User: The target is an archaeal polymerase beta nucleotidyltransferase domain-containing protein: MEAELALEKAVNRIKETDREKKVQFIILFGSSARGDSTDLSDIDLAVGYDGNERERFDFRIKISGELPQNFDVQIFQDLPLYLKKEVLKGEVLFARDFGELHELALDVIREYDMFEPNFLDYVER
The starting design is a 67-residue minibinder: QRRPLRISLFDAARIFLDLQNADASSYERMAKSMTPDERAALRAFERGGPEAFLRQVERANRFFSAN

Computed backbone of the complex, before any changes:
């Protein structure tokens, strides 16, 4: 089965499982987004989920059990800032409201810029 | 080079902030470092402002789109 078909099936499965429509976006990131993936590589998905901490954890567990084992699912809101940056460099597979996702990206960049401008020059844009 | 992202959300947000903070006289210089899809977003911003920029970025980020 081709990698793109597997991604499409995974996105559809997540959306079918998300009956309350709390999933706001799904982003492919990591080596798969950079084109480094092989048949044996993990597929990293970040899911934006509109829920409290327990609801996000429960959804992550549920959807991880629904997908093939080579998928690694993370909840975007629970990631540290540096990983949020990496996710935002990835490929958007689904967005319920693309404008809100864009605003989220702006917020992440503003948080990075406010932390320590000289430190950010050290780490790379 | 496998499948270059057309415009990542990170890059789009940085371009957007730069465009809001720059004089229009700087846009040509900024465009020299941009991909064709990023330049299309810049041109959309010039003609239709933030909403046009966003629509262009959304088009560039479609997964499995026929367009």
């Amino acid at each position: 089965m081709e990698a793109e078909l597997a991604l499409e099936k995974a996105v559809n499965r997540i959306k079918e499982t998300d009956r309350e429509k709390k999933v706001q976006f799904i982003i492919l990131f990591g080596s798969s987004a950079r084109g480094d993936s092989t048949d044996l590589s993990d597929i990293d998905l970040a899911v934006g989920y509109d829920g409290n901490e327990r609801e996000r954890f429960d959804f992550r567990i549920k959807i991880s059990g629904e997908l093939p084992q080579n998928f690694d699912v993370q909840i975007f809101q629970d990631l540290p800032l540096y990983l949020k940056k990496e996710v935002l460099k990835g490929e958007v597979l689904f967005a319920r409201d693309f404008g809100e996702l864009h605003e989220l990206a702006l917020d992440v960049i503003r948080e990075y810029d406010m932390f320590e401008p000289n430190f950010l020059d050290y780490v790379e844009r | 080079q496998r499948r270059p992202l057309r415009i990542s959300l990170f890059d789009a947000a940085r371009i957007f902030l730069d465009l809001q903070n720059a004089d229009a006289s700087s846009y040509e210089r900024m465009a020299k470092s941009m991909t064709p899809d990023e330049r299309a977003a810049l041109r959309a911003f010039e003609r239709g402002g933030p909403e046009a920029f966003l629509r262009q970025v959304e088009r560039a980020n479609r997964f499995f789109s026929a367009n």
How does it sit?

Reply: All structures and binding outcomes here are computed, not measured. The binder's first helix lays L9, F10, A13, F16 and L17 across a largely hydrophobic patch that includes target L88, L101, L106 and I109. Its fourth helix leans on target F98, and its fifth reaches target L7 and L93. Residues numbered above 67 are always the target's; lower ones are the binder's unless I say otherwise.

User: The first step is R3L, L5I and E58L. R3 has no stable contact, L5 touches G90 and E91, and E58 touches F98. Is predicted binding better or worse?

Reply: Worse. L58 keeps F98, but neither L3 nor I5 holds the target, so the extra hydrophobic surface seems to buy nothing. The working design, our best so far, remains the start.

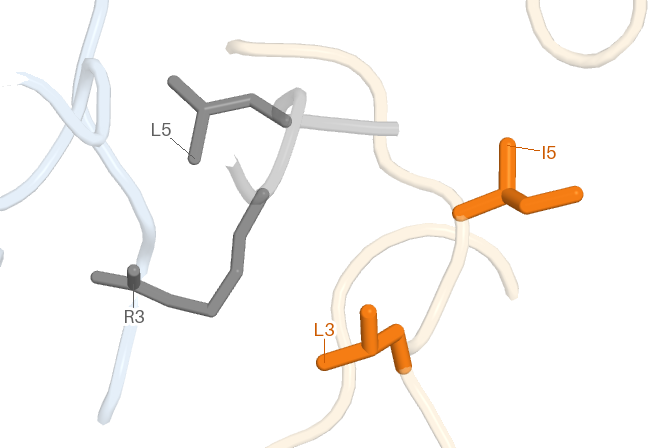
L5I and R3L, with the old binder overlaid on the new pose and no target residue near enough to draw; close-ups show old side chains gray, new ones orange and target residues blue. Each close-up shows one of several predicted models, with close polar atoms joined by dashes; the text counts only contacts that most of the models share.

User: Take R14Q, L17Y and L54M. R14 touches I109, L17 touches L106 and I109, and L54 meets F98, G99 and H102. Would this be expected to bind better or worse?

Reply: Worse than the working design. Q14 and M54 keep their partners and F53 picks up H102, but Y17 loses L106. A ring may fit there less well than a flexible aliphatic chain.

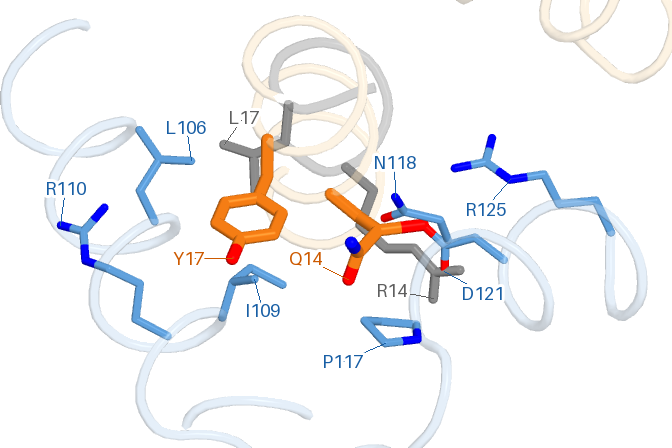
R14Q and L17Y beside target L106, I109 and R110.

User: A12 grazes H102, A13 sits against A105, L106 and I109, and V57 touches F98. Do A12T, A13I and V57F lose predicted affinity?

Reply: Yes, a great deal, and no reliable pose emerges. All three add bulk, so crowding is plausible, but I can't single one out.

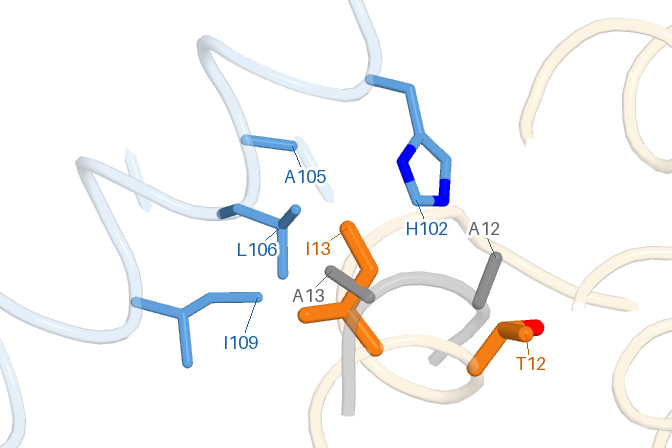
A13I and A12T near target H102, A105, L106 and I109.

User: Now L5Q, A13G and N61L. L5 touches G90 and E91, A13 the helix around L106, and N61 F98. Predicted gain, loss or neutral?

Reply: Neutral, so they aren't kept. Q5 hydrogen-bonds to the G90 backbone, L61 keeps F98, and G13 only brushes the target. Shrinking position 13 seems tolerable, unless the other changes compensate.

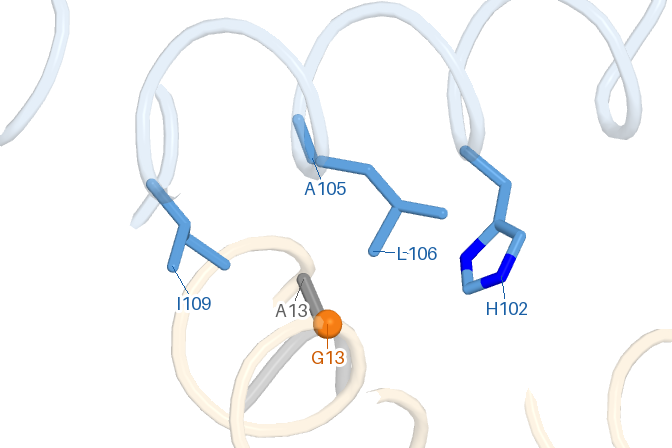
A13G facing target H102, A105, L106 and I109.

User: What about L5F and L54V, where the leucines touch G90 and E91, and F98, G99 and H102, respectively? Is modelled binding better or worse?

Reply: Better, and both enter the working design. F5 has no lasting contact, V54 keeps only H102, and F53 now meets H102 too. The shorter valine may let the fourth helix settle against that histidine, though the contacts don't clearly explain the gain.

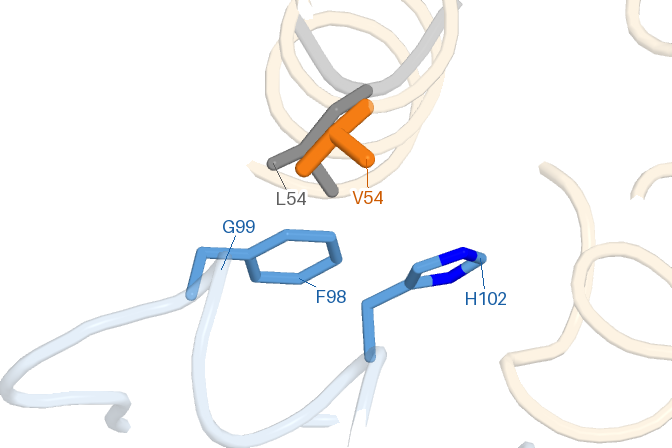
L54V beside target F98, G99 and H102.

User: Next are L9R, F16W and N67L. L9 nestles among L88, V92, F98 and L101, with a backbone hydrogen bond to L88. F16 touches H102 and L106, and N67 is free. How should this bind against the working design?

Reply: Far worse by prediction, with no trustworthy pose. Burying arginine's charge in a hydrophobic pocket is the likeliest problem, though W16 could contribute.

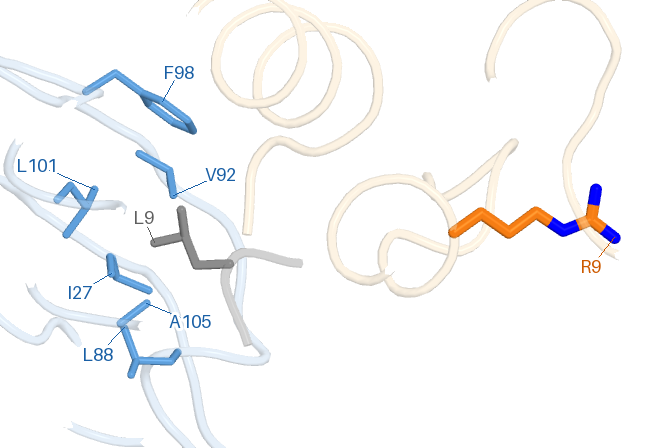
L9R, laid onto the earlier pose, among target L88, V92, F98 and L101.

User: F10 lies against K85, L88, K89 and I109. R14 touches I109 and now forms a salt bridge with D113, and V54 touches H102. Do F10Y, R14F and V54W lose predicted affinity?

Reply: Yes. Y10 keeps its contacts, but F14 trades its partners for R125. W54 reaches L106, the binder shifts, and F16 and F53 leave H102. The lost charge pair and the bulk at 54 are both suspects.

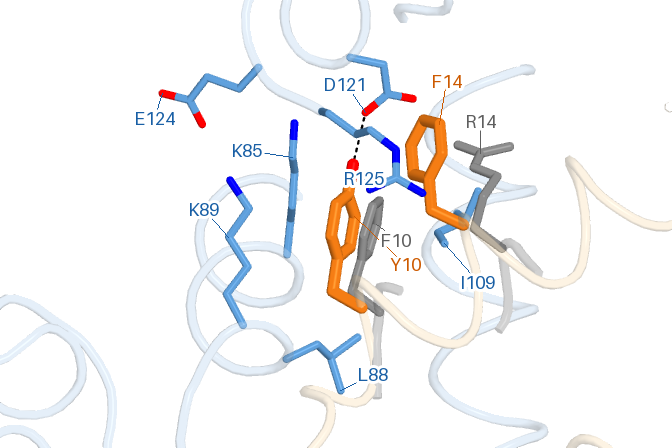
F10Y and R14F with target K85, L88, K89, I109 and R125.

User: Consider L9V and V57F, with L9 in its pocket and V57 on F98. Predicted gain, loss or neutral?

Reply: Loss. V9 gives up V92, F98 and the backbone bond to L88, while F57 stays on F98. The pose moves, bringing F5 to G90 and E91 and taking A13 off I109. Valine is probably too short for the pocket.

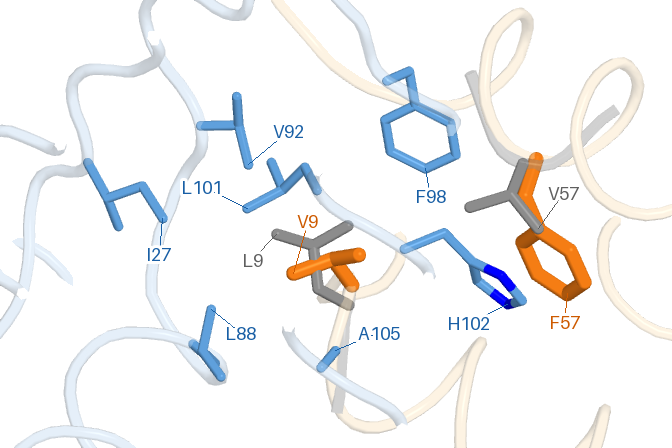
L9V and V57F around target L88, V92, F98 and L101.

User: F16 touches H102 and L106, and L17 touches L106 and I109. Do F16L and L17M leave predicted binding better or worse?

Reply: Worse. M17 keeps both partners, but L16 loses L106. L9 gains H102, while A13 and R14 slip off I109 and F53 off H102. Phenylalanine's span may help seat the first helix.

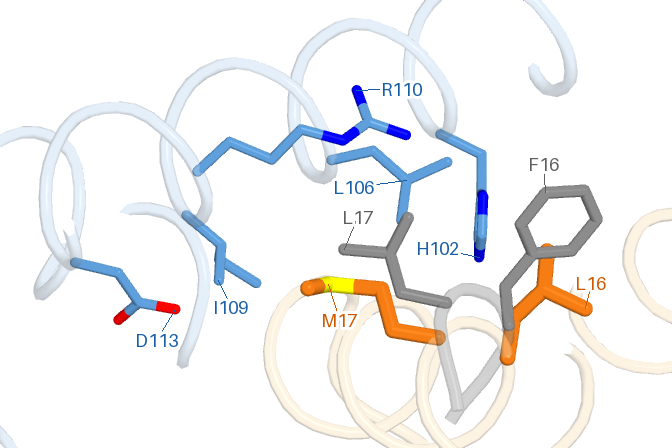
L17M and F16L along target H102, L106 and I109.

User: Then R6H, L9F and E58T. R6 touches E91, L9 fills its pocket, and E58 touches F98. Would this be expected to bind better or worse?

Reply: Much worse. H6 lets go of E91, and T58 stays on F98. F9 keeps the backbone bond but swaps its packing against L88 for H102, and V57 loses F98. The rigid ring may wedge the surfaces apart, despite a new salt bridge from D11 to K89.

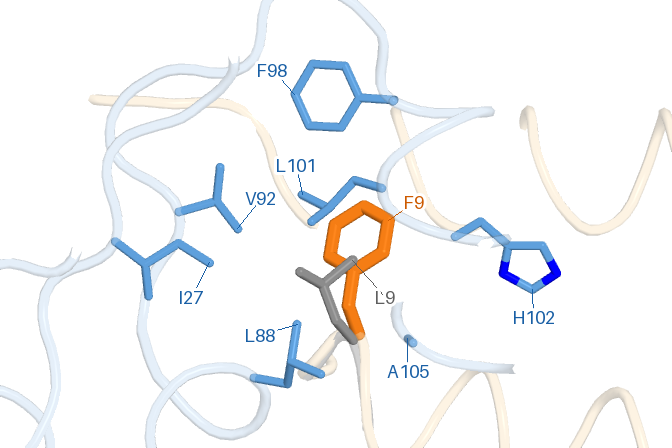
L9F among target L88, V92, F98, L101 and H102.

User: F53 touches H102, and R62 has no regular partner. Do F53Y and R62S lose predicted affinity?

Reply: No, it is preserved, and the working design stands. Y53 still meets H102 and S62 stays free, so the added hydroxyl and lost charge appear to matter little.

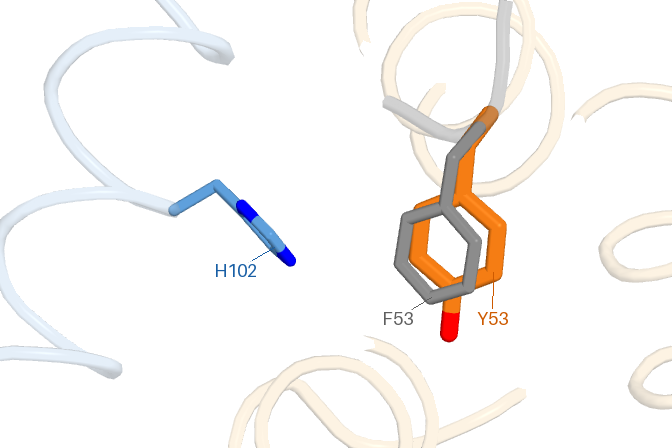
F53Y beside target H102.

User: Take F10W, E58K and F64L. F10 meets K85, L88, K89 and I109, E58 touches F98, and F64 touches target L7. Predicted gain, loss or neutral?

Reply: Gain, and all three are carried forward. W10 adds Y112, K58 keeps F98, and L64 moves onto V92, L93, F94 and F98. N61 hydrogen-bonds to the V92 backbone, R2 reaches target G35, and R3 pairs with target E4. Broader hydrophobic coverage probably helps, but no one change can claim the credit.

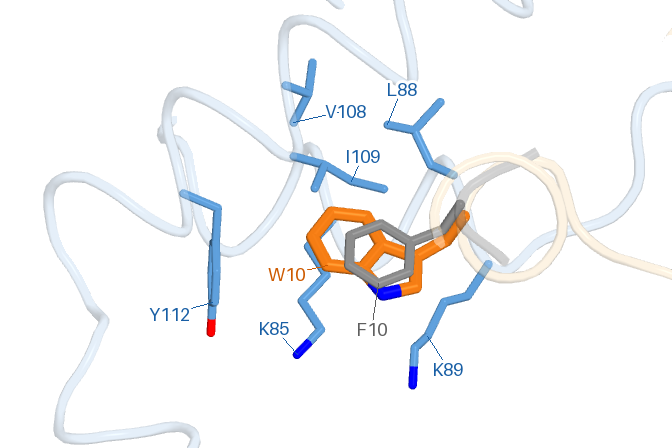
F10W with target K85, L88, K89, I109 and Y112.

User: R2 now touches target A33 and G35, and A13 touches A105 and L106. Do R2Y and A13V leave modelled binding better or worse?

Reply: Worse. Y2 only skims target E4, and R3's salt bridge goes. V13 adds H102 and I109, but more neighbours may mean crowding where two helices meet so closely.

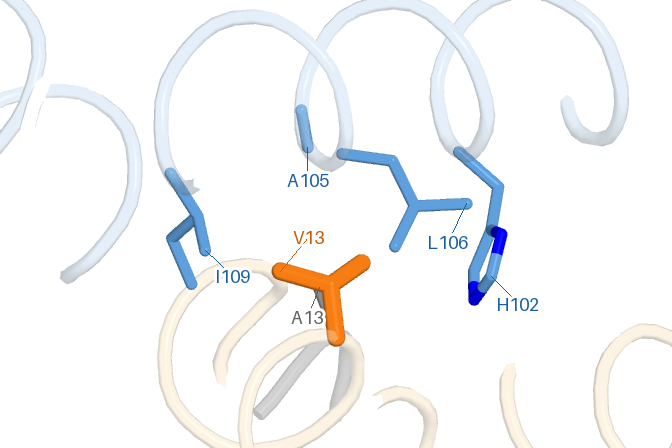
A13V against target H102, A105, L106 and I109.

User: Now A12I, F63R and L64S. A12 grazes H102, F63 touches target L7, E91 and L93, and L64 covers V92 through F94 and F98. Would you expect better or worse binding?

Reply: Far worse. I12 still only grazes H102, while R63 and S64 both come away. The binder shifts and L9 loses its backbone bond. The two polar replacements probably remove a hydrophobic anchor on the target's strand.

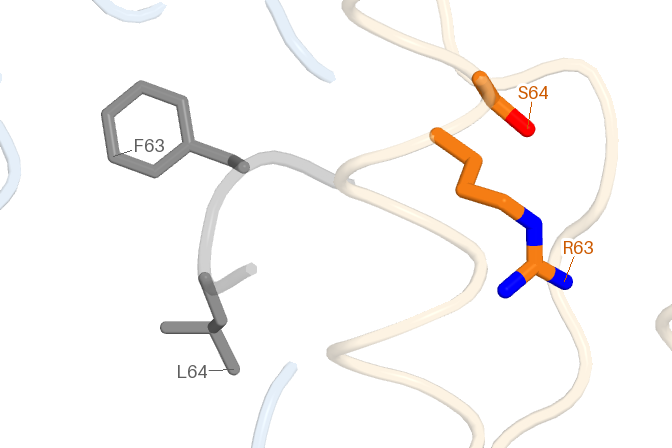
F63R and L64S, with the old binder overlaid on the new pose and no target residue near enough to draw.

User: L9 occupies its pocket, A13 faces A105 and L106, and F16 spans H102 and L106. Do L9F, A13M and F16K lose predicted affinity?

Reply: Yes, heavily. F9 touches only L101 and A105, without the backbone bond, M13 adds H102 and I109, and K16 disengages as the pose shifts. Bulk at 9 and 13 and charge at 16 could each unseat the helix.

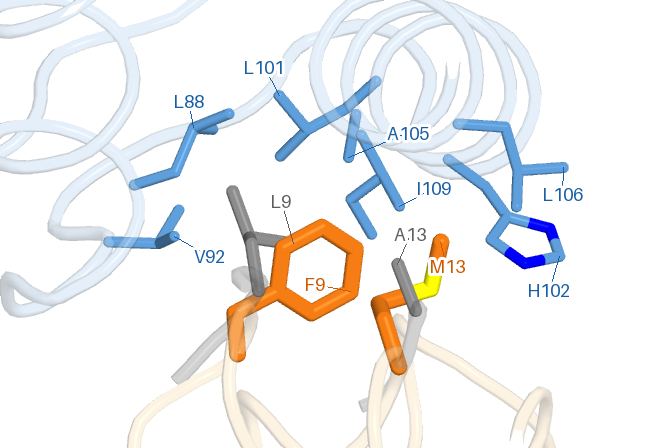
L9F and A13M near target L88, L101, A105, L106 and I109.

User: Next, R6I, R14K and V54P. R6 pairs with E91, R14 pairs with D113 and touches I109, and V54 meets F98 and H102. Predicted gain, loss or neutral?

Reply: A large loss. K14 keeps both interactions, but I6 and P54 detach, the pose moves, and L9's backbone bond breaks. Proline may distort the fourth helix, and isoleucine cannot replace a salt bridge.

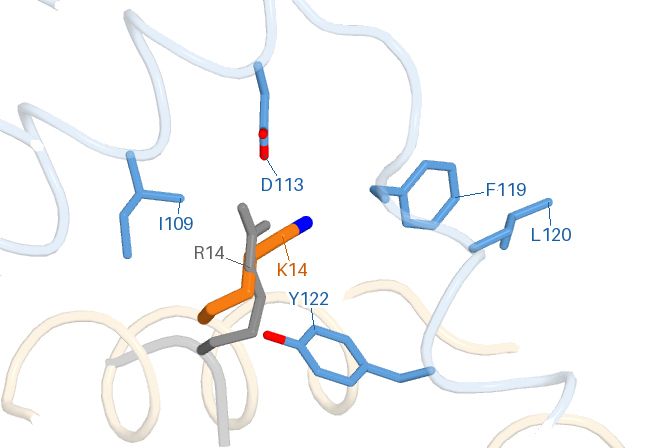
R14K beside target I109 and D113.

User: R2 touches target A33 and G35, and R3 pairs with target E4. Do R2V and R3S leave predicted binding better or worse?

Reply: Neither; it looks about equal, so they aren't adopted. Both new residues lose contact, while F5 finds target A33. The tail's contacts seem dispensable, which points toward A13V as the trouble when it accompanied R2Y.

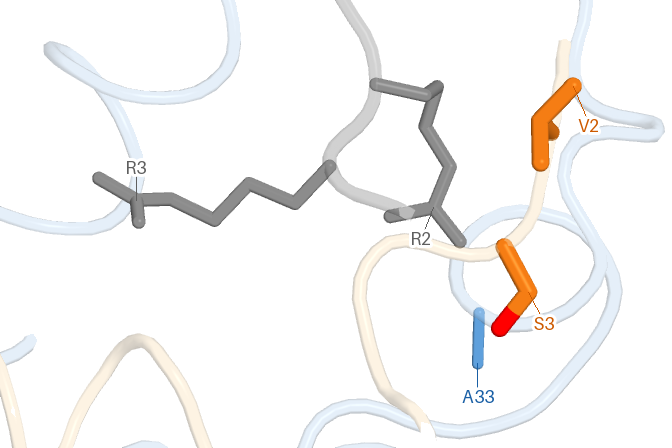
R2V and R3S near target A33, with the old binder overlaid on the new pose.

User: Consider W10Y, V57S and L64F. W10 stretches from K85 to Y112, V57 touches F98, and L64 covers V92 through F94 and F98. Would this be expected to bind better or worse?

Reply: Much worse. Y10 misses Y112, S57 hardly reaches F98, and F64 keeps L93 but swings toward target E4, L7, E8 and V11 in a shifted pose. Thinner hydrophobic cover around Y112 and F98 is a likely cause.

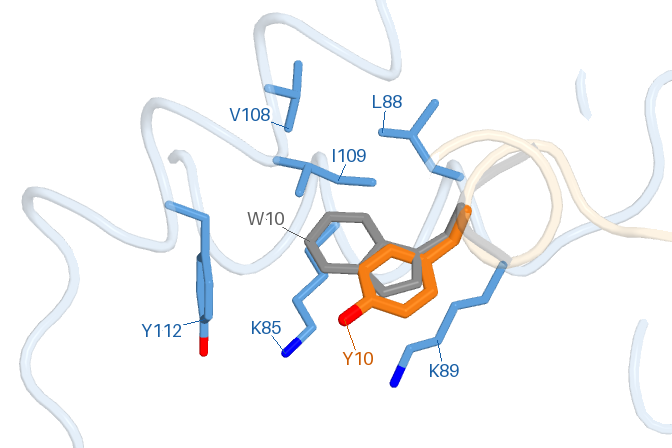
W10Y with target K85, L88, K89, I109 and Y112.

User: R6 pairs with E91, and L9 sits among L88, V92, F98 and L101. Do R6Y and L9M lose predicted affinity?

Reply: No, it holds about level, so the working design stays. Y6 hydrogen-bonds to the G90 and V92 backbones, perhaps offsetting the lost salt bridge. M9 trades packing against L88 for H102 but keeps the backbone bond. Its flexibility may let it fit where phenylalanine seems not to.

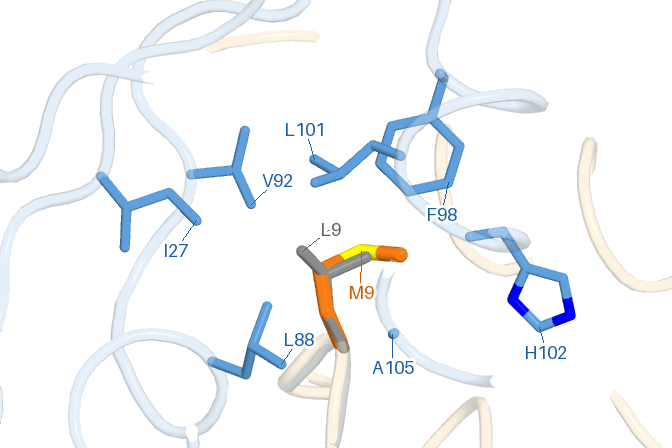
L9M among target L88, V92, F98, L101 and H102.

User: Which design comes out best, and what does this target want?

Reply: The best combines L5F, F10W, L54V, E58K and F64L, and is predicted to bind better than the start, with a confidently modelled interface: QRRPFRISLWDAARIFLDLQNADASSYERMAKSMTPDERAALRAFERGGPEAFVRQVKRANRFLSAN

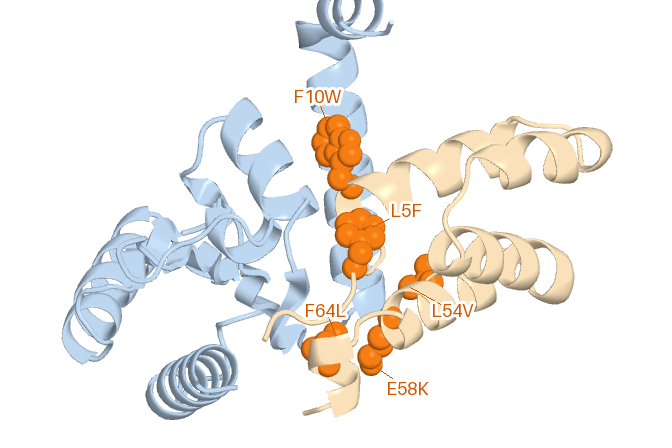
The whole final complex, with the target pale blue, the binder pale orange and side chains that differ from the start as orange spheres.

Most changes come in groups, so preferences at single positions are inferences. On the first helix, the predictions favor leucine or perhaps methionine at 9, with its backbone bonded to L88, and tryptophan at 10, reaching Y112. They favor a tiny residue at 13, a positive charge at 14 for D113, and F16 and L17 over L106.

On the later helices, they favor an aromatic at 53 against H102, compact valines at 54 and 57 around F98, and hydrophobic F63 and L64 on the strand around L93. Position 6 seems to suit a side chain that can bond with E91 or the nearby backbone, while the tail arginines at 2 and 3 look optional.

The predictions argue against charge, a ring or a short branched chain at 9, bulk at 13, proline or large residues at 54, and polar replacements at 16, 57, 63 and 64.